# Side chains at a nanobody interface

The target is Carrier domain-containing protein, possibly a single domain of it.

Target sequence: MSEQPTRHQLSDWLREFIGVHLDVPAEEVALDLPLGSLGVDSATTLVLAADLTALLRREIRPAEIFEHPSIEKLAAHLTSPVTQEAAA

Starting nanobody, numbered sequentially along the chain: QVQLQESGGGLVQAGGSLRLSCAASGSISGIYMMTWYRQAPGKQREWVATMFSSGKKLYASSVEGRFTLSRDNAKNTVYLQMNSLKPEDTAVYYCNLVRKYTSYWGQGTQVTVSS

Computed backbone of the complex, before any changes:
């Protein structure tokens, strides 16, 4: 269970994922803007949910992403102790 | 369409080394990221390491210091050098490639580490 990414690792991973979607370097992806403002649409959100499910070893639904709609909010949510305990 | 082929798995004694390859073929343009996952029998798939398009690398804590990612851009191939292998590293290793609009999975390569 120590095999999950840290908050910092997950933030970096999310920036890279979105950068790949936008075809830009991850360094250009804002951490505090809503994913929709960055250009992430519903189709990309489905891919993100599936890839996060593989990464975190629990089901991540698009609704969970929408509820925490920036990289920093989503990374904080997904690595919180309550969320990680539920994944066990 | 992109196809991924993992290779380099096999049987090795504890303490040994293997190098896995994930070769991508097909219509590859733009930037992408590649991730290695592994799955032991009866266990959930777990994250191992990720290579960013920039070349930045992330490792799970259980493999950091023992596993090293590298990339050959001319071949669209990412390598996982696995040193100091332990029986608990025994698993099928899968690569995943993420690009704009979708992600792809390879079929897996078996790594077996005997004690």
């Amino acid at each position: 269970m120590s095999e999950q990414p840290t908050r910092h690792q997950l933030s970096d991973w999310l920036r890279e994922f979105i950068g790949v979607h936008l075809d830009v370097p991850a360094e250009e992806v804002a951490l505090d803007l809503p994913l929709g403002s960055l250009g992430v649409d519903s189709a990309t959100t489905l891919v993100l949910a599936a890839d996060l499910t593989a990464l975190l070893r629990r089901e991540i639904r698009p609704a969970e992403i929408f509820e925490h709609p920036s990289i920093e909010k989503l990374a904080a949510h997904l690595t919180s102790p309550v969320t990680q305990e539920a994944a066990a | 369409q992109v196809q991924l082929q993992e290779s380099g798995g096999g049987l090795v004694q504890a303490g040994g080394s293997l190098r896995l390859s994930c070769a991508a073929s097909g219509s590859i343009s733009g930037i992408y990221m590649m991730t290695w996952y592994r799955q032991a029998p009866g266990k959930q798939r777990e994250w191992v390491a990720t290579m960013f398009s920039s070349g930045k690398k992330l490792y799970a804590s259980s493999v950091e210091g023992r596993f090293t990612l590298s990339r050959d851009n001319a071949k669209n191939t990412v390598y996982l050098q696995m040193n100091s292998l332990k029986p608990e590293d025994t698993a099928v290793y899968y690569c995943n490639l993420v690009r704009k609009y979708t992600s792809y999975w390879g079929q897996g390569t078996q790594v077996t580490v005997s004690s």

All structures and binding changes here come from computer prediction rather than laboratory measurement.

## CDR3 near the target's His21

The binder's Lys100 rests against the target's His21. What happens if we swap Lys100 to Ile?

Prediction: The mutant is predicted to bind far worse and cannot be placed reliably on the target. This loop may prefer a flexible, charged side chain to a branched, oily one. The starting design remains our template, the best so far.

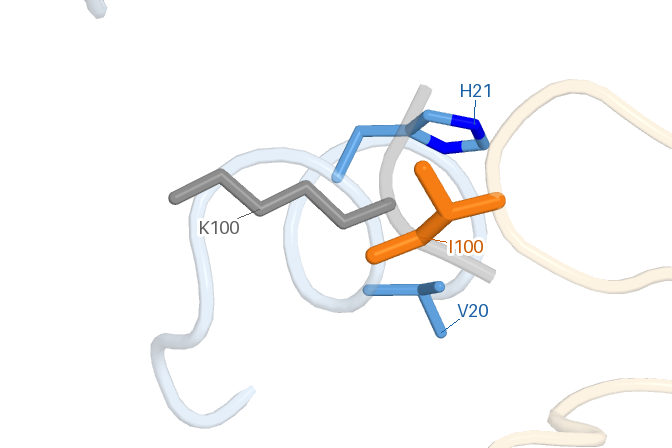
Lys100 to Ile, with the old side chain gray, the new one orange, and target Val20 and His21 blue. Dashes in these pictures mark polar contacts in a single prediction; the text goes by what most predictions agree on, which may be fewer bonds.

The binder's Thr102 only grazes target Val47. What follows from removing its side chain, Thr102 to Gly?

Prediction: Predicted affinity rises, and this mutant becomes the template. Gly102 brushes target His21, while binder Lys100 stops packing there. The contacts hardly explain the gain; glycine may let the loop bend more comfortably.

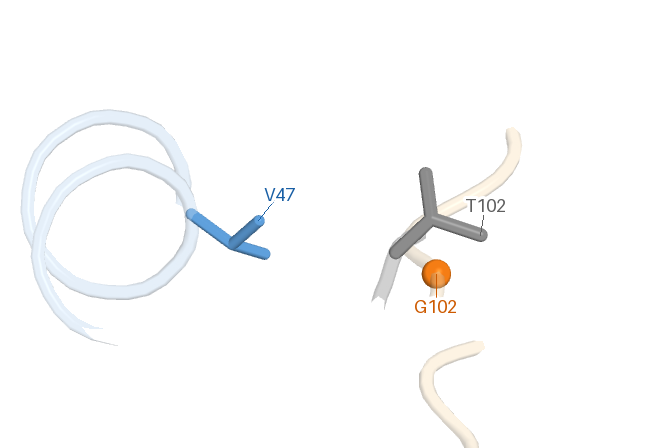
Thr102 to Gly, beside target Val47.

## CDR2 and CDR3 along the target's helices

The binder's Leu58 lies against target Gln9. How does a polar replacement, Leu58 to Gln, fare?

Prediction: Predicted affinity stays about level, so the template keeps leucine. Gln58 still packs against target Gln9 and adds a hydrogen bond to its backbone, which may merely repay the cost of shedding water.

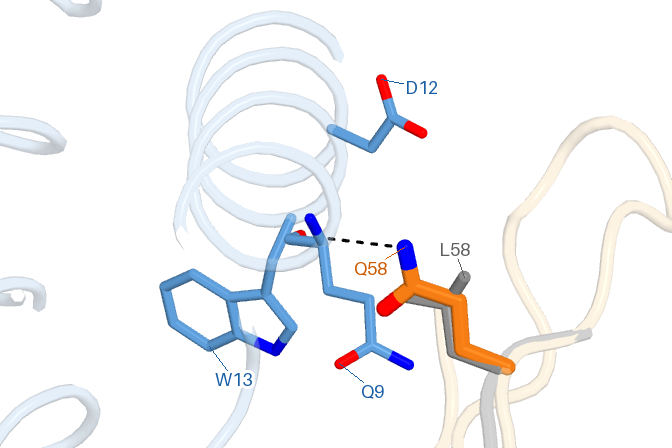
Leu58 to Gln, with target Gln9, Asp12 and Trp13.

The binder's Val98 sits against target Phe17, while its Tyr59 and Tyr101 skim target Gln9 and His21, respectively. What if we combine Tyr59 to Ile, Val98 to Ala and Tyr101 to Arg?

Prediction: The mutant underperforms badly in silico and is dropped. With no dependable structure of the complex and three simultaneous swaps, we cannot assign the blame.

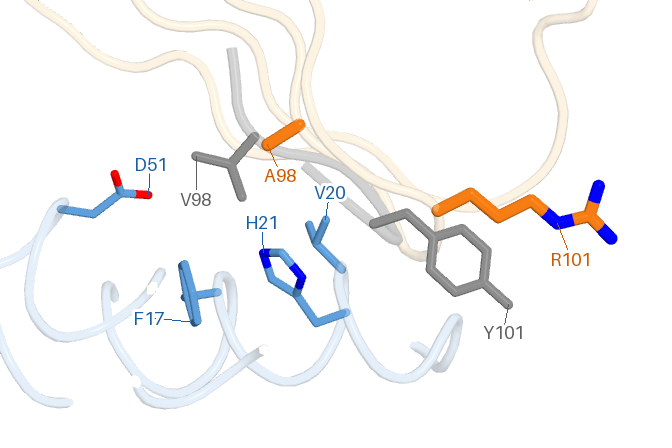
Val98 to Ala and Tyr101 to Arg, with target Phe17, Val20, His21 and Asp51.

The binder's Asn96 makes slight contact with target Asp51. What should we expect from Asn96 to Val?

Prediction: Predicted affinity falls sharply, no clear binding arrangement emerges, and asparagine stays. Valine's side chain cannot form hydrogen bonds, so it may suit an acidic neighbor poorly or unsettle the base of CDR3.

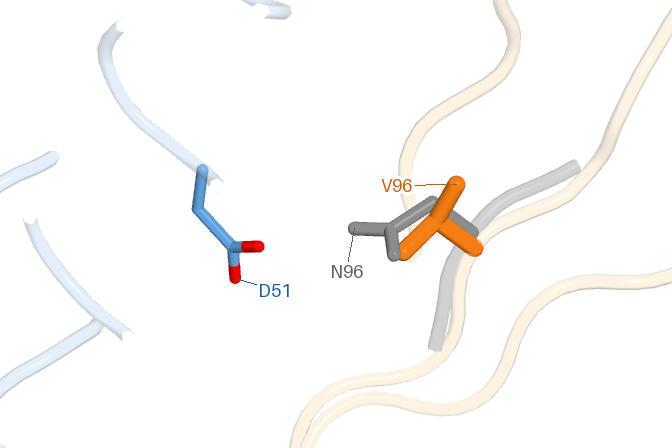
Asn96 to Val, near target Asp51.

The binder's Ser53 hydrogen-bonds to target Glu16 through both backbone and side chain. What does Ser53 to Asn do?

Prediction: The mutant is predicted to bind about as well, and the template stands. Asn53 retains only the backbone bond, suggesting that serine's side-chain bond contributes little.

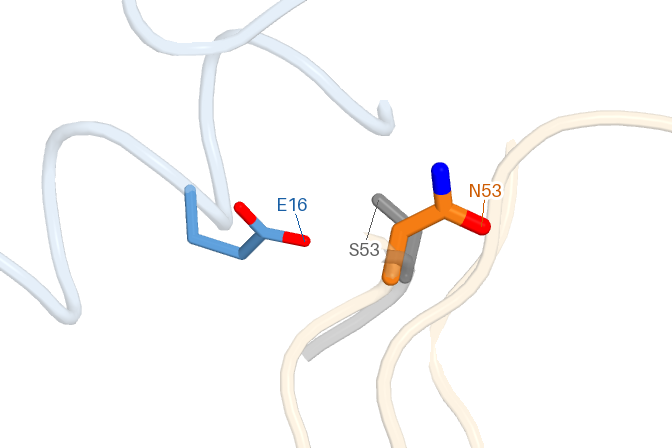
Ser53 to Asn, beside target Glu16.

The binder's Arg99 just reaches target Val20 and His21. Where does Arg99 to Ala take us?

Prediction: This mutant outperforms the template in silico and replaces it. Ala99 makes the same faint contacts, so these offer no explanation. Perhaps a small, neutral residue is easier for the loop to accommodate.

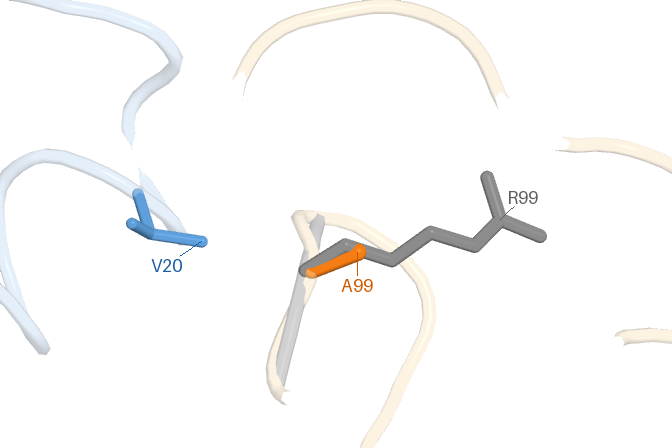
Arg99 to Ala, near target Val20.

The binder's Lys56 forms a salt bridge with target Asp12. What comes of Lys56 to Val?

Prediction: Predicted affinity is much lower, so lysine stays. Val56 finds no lasting partner, and binder Met33 loses contact with target Val20. The likely cause is that short, uncharged valine cannot engage this acidic stretch of helix.

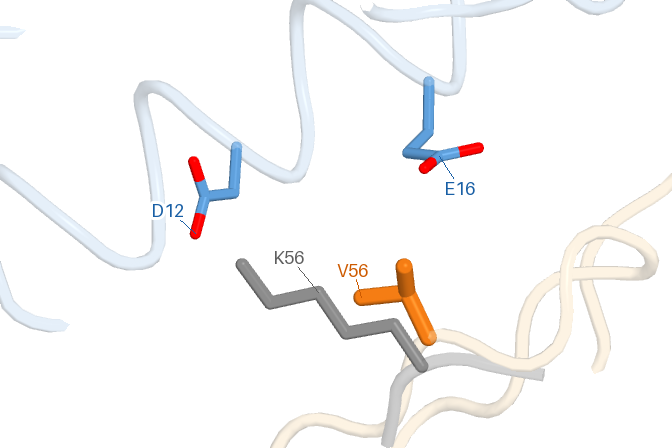
Lys56 to Val, with target Asp12 and Glu16.

## The loops around the target's Val20

The binder's Tyr32 lightly touches target Glu16 and Val20, its Val98 leans on target Phe17, and its Ala99 grazes target Val20 and His21. How do Tyr32 to Arg, Val98 to Gly and Ala99 to Asp fare together?

Prediction: The mutant is predicted to bind far worse, lacks a trustworthy placement, and is set aside. New charges near a largely hydrophobic patch could be costly, though no swap is tested alone.

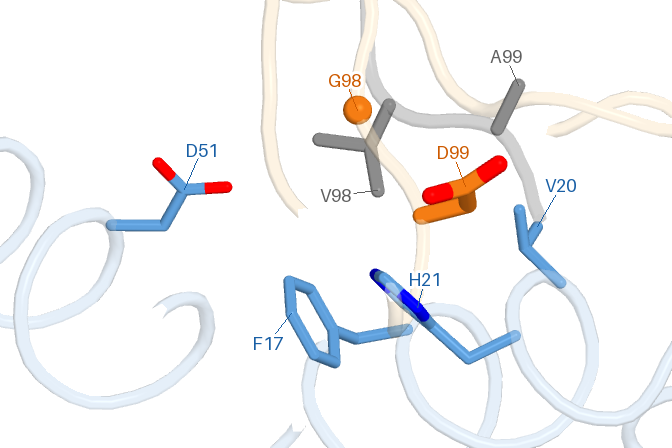
Val98 to Gly and Ala99 to Asp, overlaid on the earlier pose with target Phe17, Val20, His21 and Asp51.

Start again from those contacts of the binder's Tyr32 and Val98, with its Ser53 bonded to target Glu16. What about Tyr32 to Leu, Ser53 to Val and Val98 to Gly?

Prediction: Predicted affinity is far higher, and all three swaps enter the template. The nanobody shifts: its Leu32 meets target Val20 and His21, its Val53 meets target Val20, and its Gly98 has no steady contact.

Elsewhere, binder Phe52 gains target Phe17, and binder Arg45 hydrogen-bonds with target Ala54 and Arg57. Binder Ile31 and Met33 leave target Val20, and Met33 also leaves target Glu16. A better hydrophobic fit plausibly outweighs these losses, but the credit belongs to the combination. Notice that Gly98 appears in both this mutant and the previous one, with opposite outcomes.

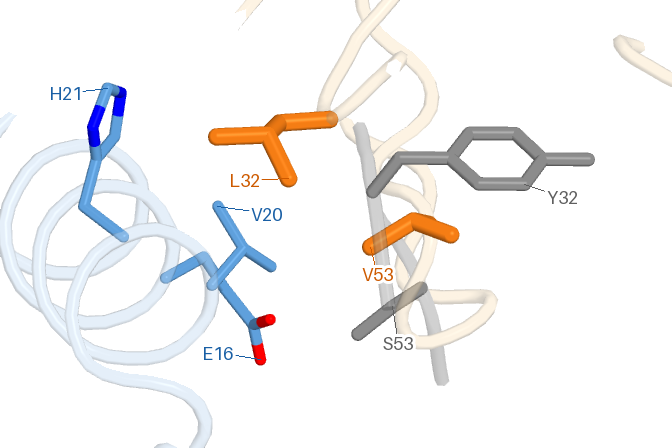
Tyr32 to Leu and Ser53 to Val, with target Glu16, Val20 and His21.

## The surface around the target's Trp13

The binder's Thr50 now packs against target Trp13, its Val53 against target Val20, and its Leu58 against target Asp12 and Trp13. What happens with Thr50 to Gln, Val53 to Asn and Leu58 to Gly?

Prediction: Predicted affinity falls steeply, the complex becomes uncertain, and the template is retained. Together the swaps probably strip away hydrophobic packing. Asn53 made little difference earlier, but it replaced serine in a different pose.

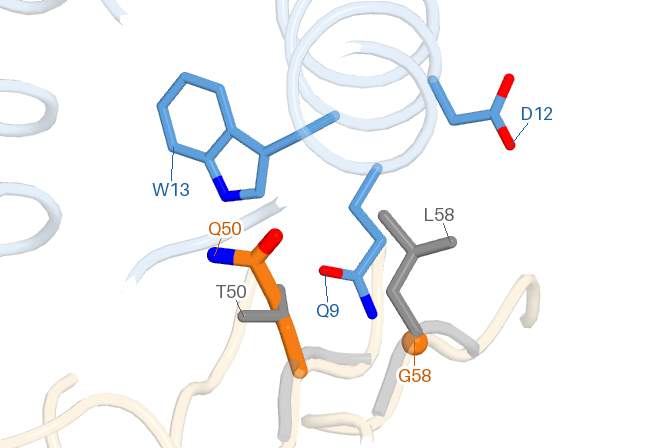
Thr50 to Gln and Leu58 to Gly, overlaid on the earlier pose with target Gln9, Asp12 and Trp13.

The binder's Ser54 hydrogen-bonds to target Glu16, its Leu58 adjoins target Asp12 and Trp13, and its Ser103 skims target Asp51. What do Ser54 to Leu, Leu58 to Tyr and Ser103 to Tyr bring?

Prediction: In silico the mutant underperforms by a wide margin and is discarded. Three larger side chains may crowd the interface, but without a credible pose this remains a guess.

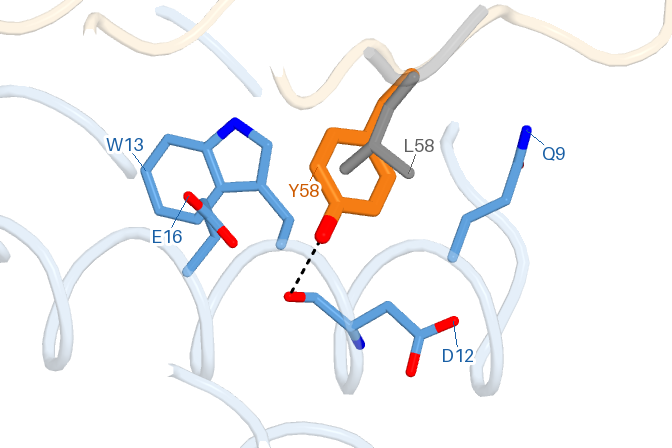
Leu58 to Tyr, with target Gln9, Asp12, Trp13 and Glu16.

The binder's Met33 nestles against target Trp13 and Phe17. How does the design respond to Met33 to Pro?

Prediction: It is predicted to bind much worse, with no settled position on the target, so methionine stays. Proline probably cannot reach across both aromatic rings, and it may also distort the backbone.

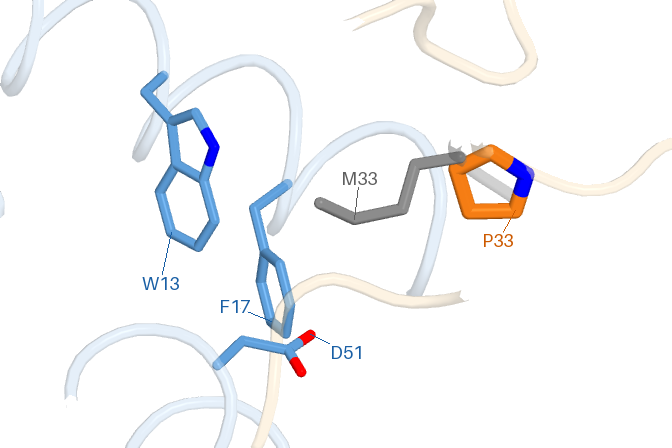
Met33 to Pro, overlaid on the earlier pose with target Trp13, Phe17 and Asp51.

The binder's Ser54 bonds to target Glu16, its Leu58 contacts target Asp12 and Trp13, and its Tyr59 backbone bonds to target Gln9. What if we combine Ser54 to Trp, Leu58 to Phe and Tyr59 to Trp?

Prediction: Predicted affinity is essentially unchanged, and the swaps are not kept. Trp54 trades its hydrogen bond for packing across target Gly19, Val20, Asp23 and Val24. Phe58 keeps leucine's partners and adds target Glu16, while Trp59 preserves the backbone bond. Broader contact need not mean stronger predicted binding.

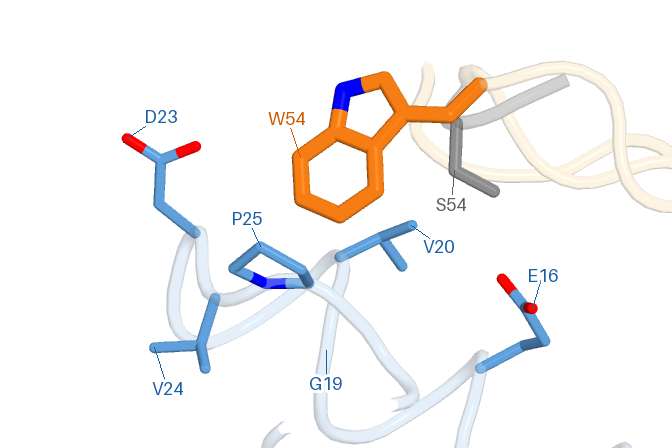
Ser54 to Trp, with target Glu16, Gly19, Val20, Asp23, Val24 and Pro25.

Now consider the binder's Leu58 alone, still against target Asp12 and Trp13. What does Leu58 to Val change?

Prediction: Predicted affinity is far lower, no convincing complex forms, and leucine stays. Since glutamine and phenylalanine were tolerated in their own settings, reach may matter more here than oiliness, and valine is shorter than both.

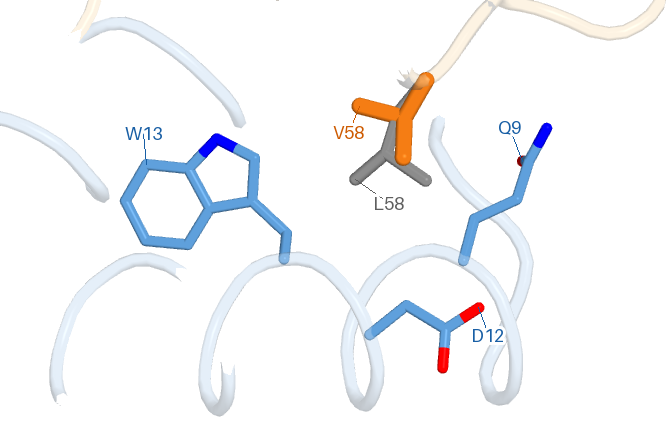
Leu58 to Val, overlaid on the earlier pose with target Gln9, Asp12 and Trp13.

## The CDR3 edge and the CDR2 center

The binder's Ala99 now brushes target His21 and Val47. What would you expect of Ala99 to Pro?

Prediction: The mutant underperforms severely in silico and its placement is unresolved, so alanine remains. With so little contact at stake, proline's rigid ring probably interferes with the loop's shape.

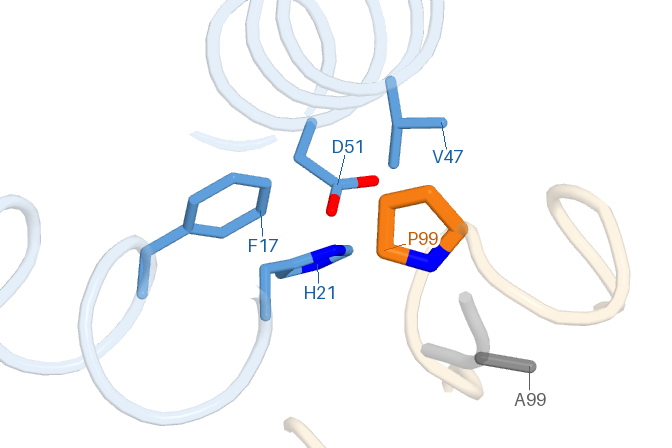
Ala99 to Pro, overlaid on the earlier pose with target Phe17, His21, Val47 and Asp51.

The binder's Thr50 rests on target Trp13, its Ser54 bonds to target Glu16, and its Ser103 grazes target Asp51. How do Thr50 to Ser, Ser54 to Asn and Ser103 to Tyr compare?

Prediction: Predicted affinity falls a long way, and the template holds. Tyr103 packs and hydrogen-bonds with target Ala50 and Asp51, and Asn54 keeps the bond to target Glu16. However, Ser50 scarcely reaches target Trp13, and binder Trp47 loses target Pro5 and Gln9. Those losses may outweigh the gains at the edge.

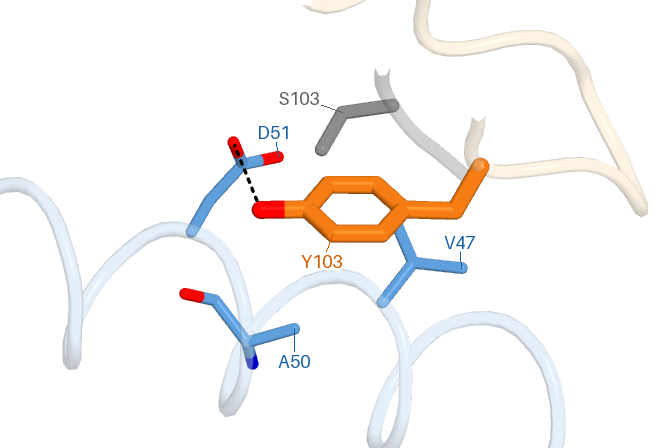
Ser103 to Tyr, with target Val47, Ala50 and Asp51.

The binder's Phe52 sits among target Trp13, Glu16, Phe17 and Val20. What results from Phe52 to Pro?

Prediction: The mutant is predicted to bind far worse and is not kept. Pro52 packs only against target Glu16, and binder Leu32 loses target Val20 and His21. New contacts, including a backbone bond from binder Val53 to target Glu16, apparently cannot replace the aromatic ring.

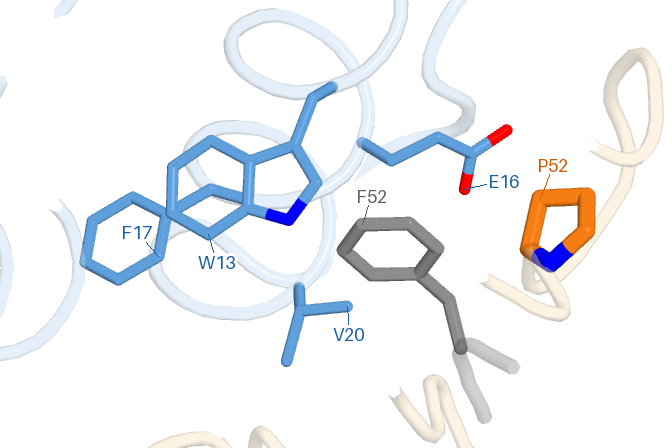
Phe52 to Pro, with target Trp13, Glu16, Phe17 and Val20.

## The whole interface

The best design carries Tyr32 to Leu, Ser53 to Val, Val98 to Gly, Arg99 to Ala and Thr102 to Gly. Its interface is modelled with confidence, and its predicted affinity is far higher than the starting nanobody's.

Final sequence: QVQLQESGGGLVQAGGSLRLSCAASGSISGILMMTWYRQAPGKQREWVATMFVSGKKLYASSVEGRFTLSRDNAKNTVYLQMNSLKPEDTAVYYCNLGAKYGSYWGQGTQVTVSS

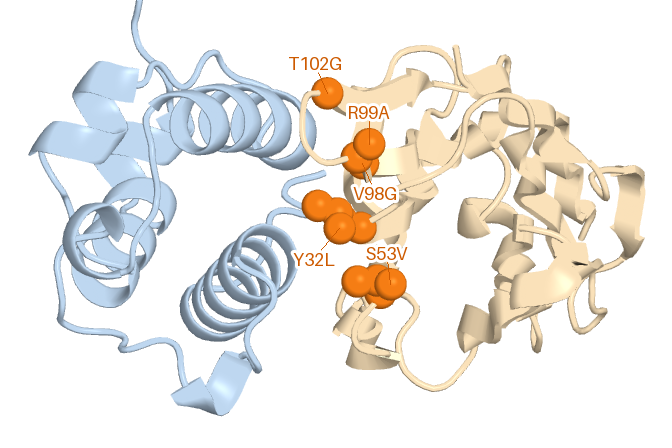
The final complex, with the target pale blue, the binder pale orange, and side chains that differ from the start as orange spheres.

So what does this target want? The predictions favor hydrophobic cover for its helical face of Trp13, Phe17 and Val20. The binder supplies an aromatic ring at 52, flexible methionine at 33, threonine at 50 and a side chain with leucine's reach at 58. Aliphatic residues at 32 and 53 are favored as a set with Gly98.

Around that center, the predictions favor keeping binder Lys56, which pairs with target Asp12 at first and lies against target Glu16 in the end. In the binder's framework, Tyr37 and Trp47 cover target Leu55, and Arg45 adds hydrogen bonds. CDR3 fares best with small residues at 99 and 102, and with Asn96 and Lys100 retained.

The predictions disfavor proline at binder positions 33, 52 and 99, valine at 56, 58 and 96, and isoleucine at 100. They also argue against gaining contacts at the edge while loosening the packing around the target's Trp13.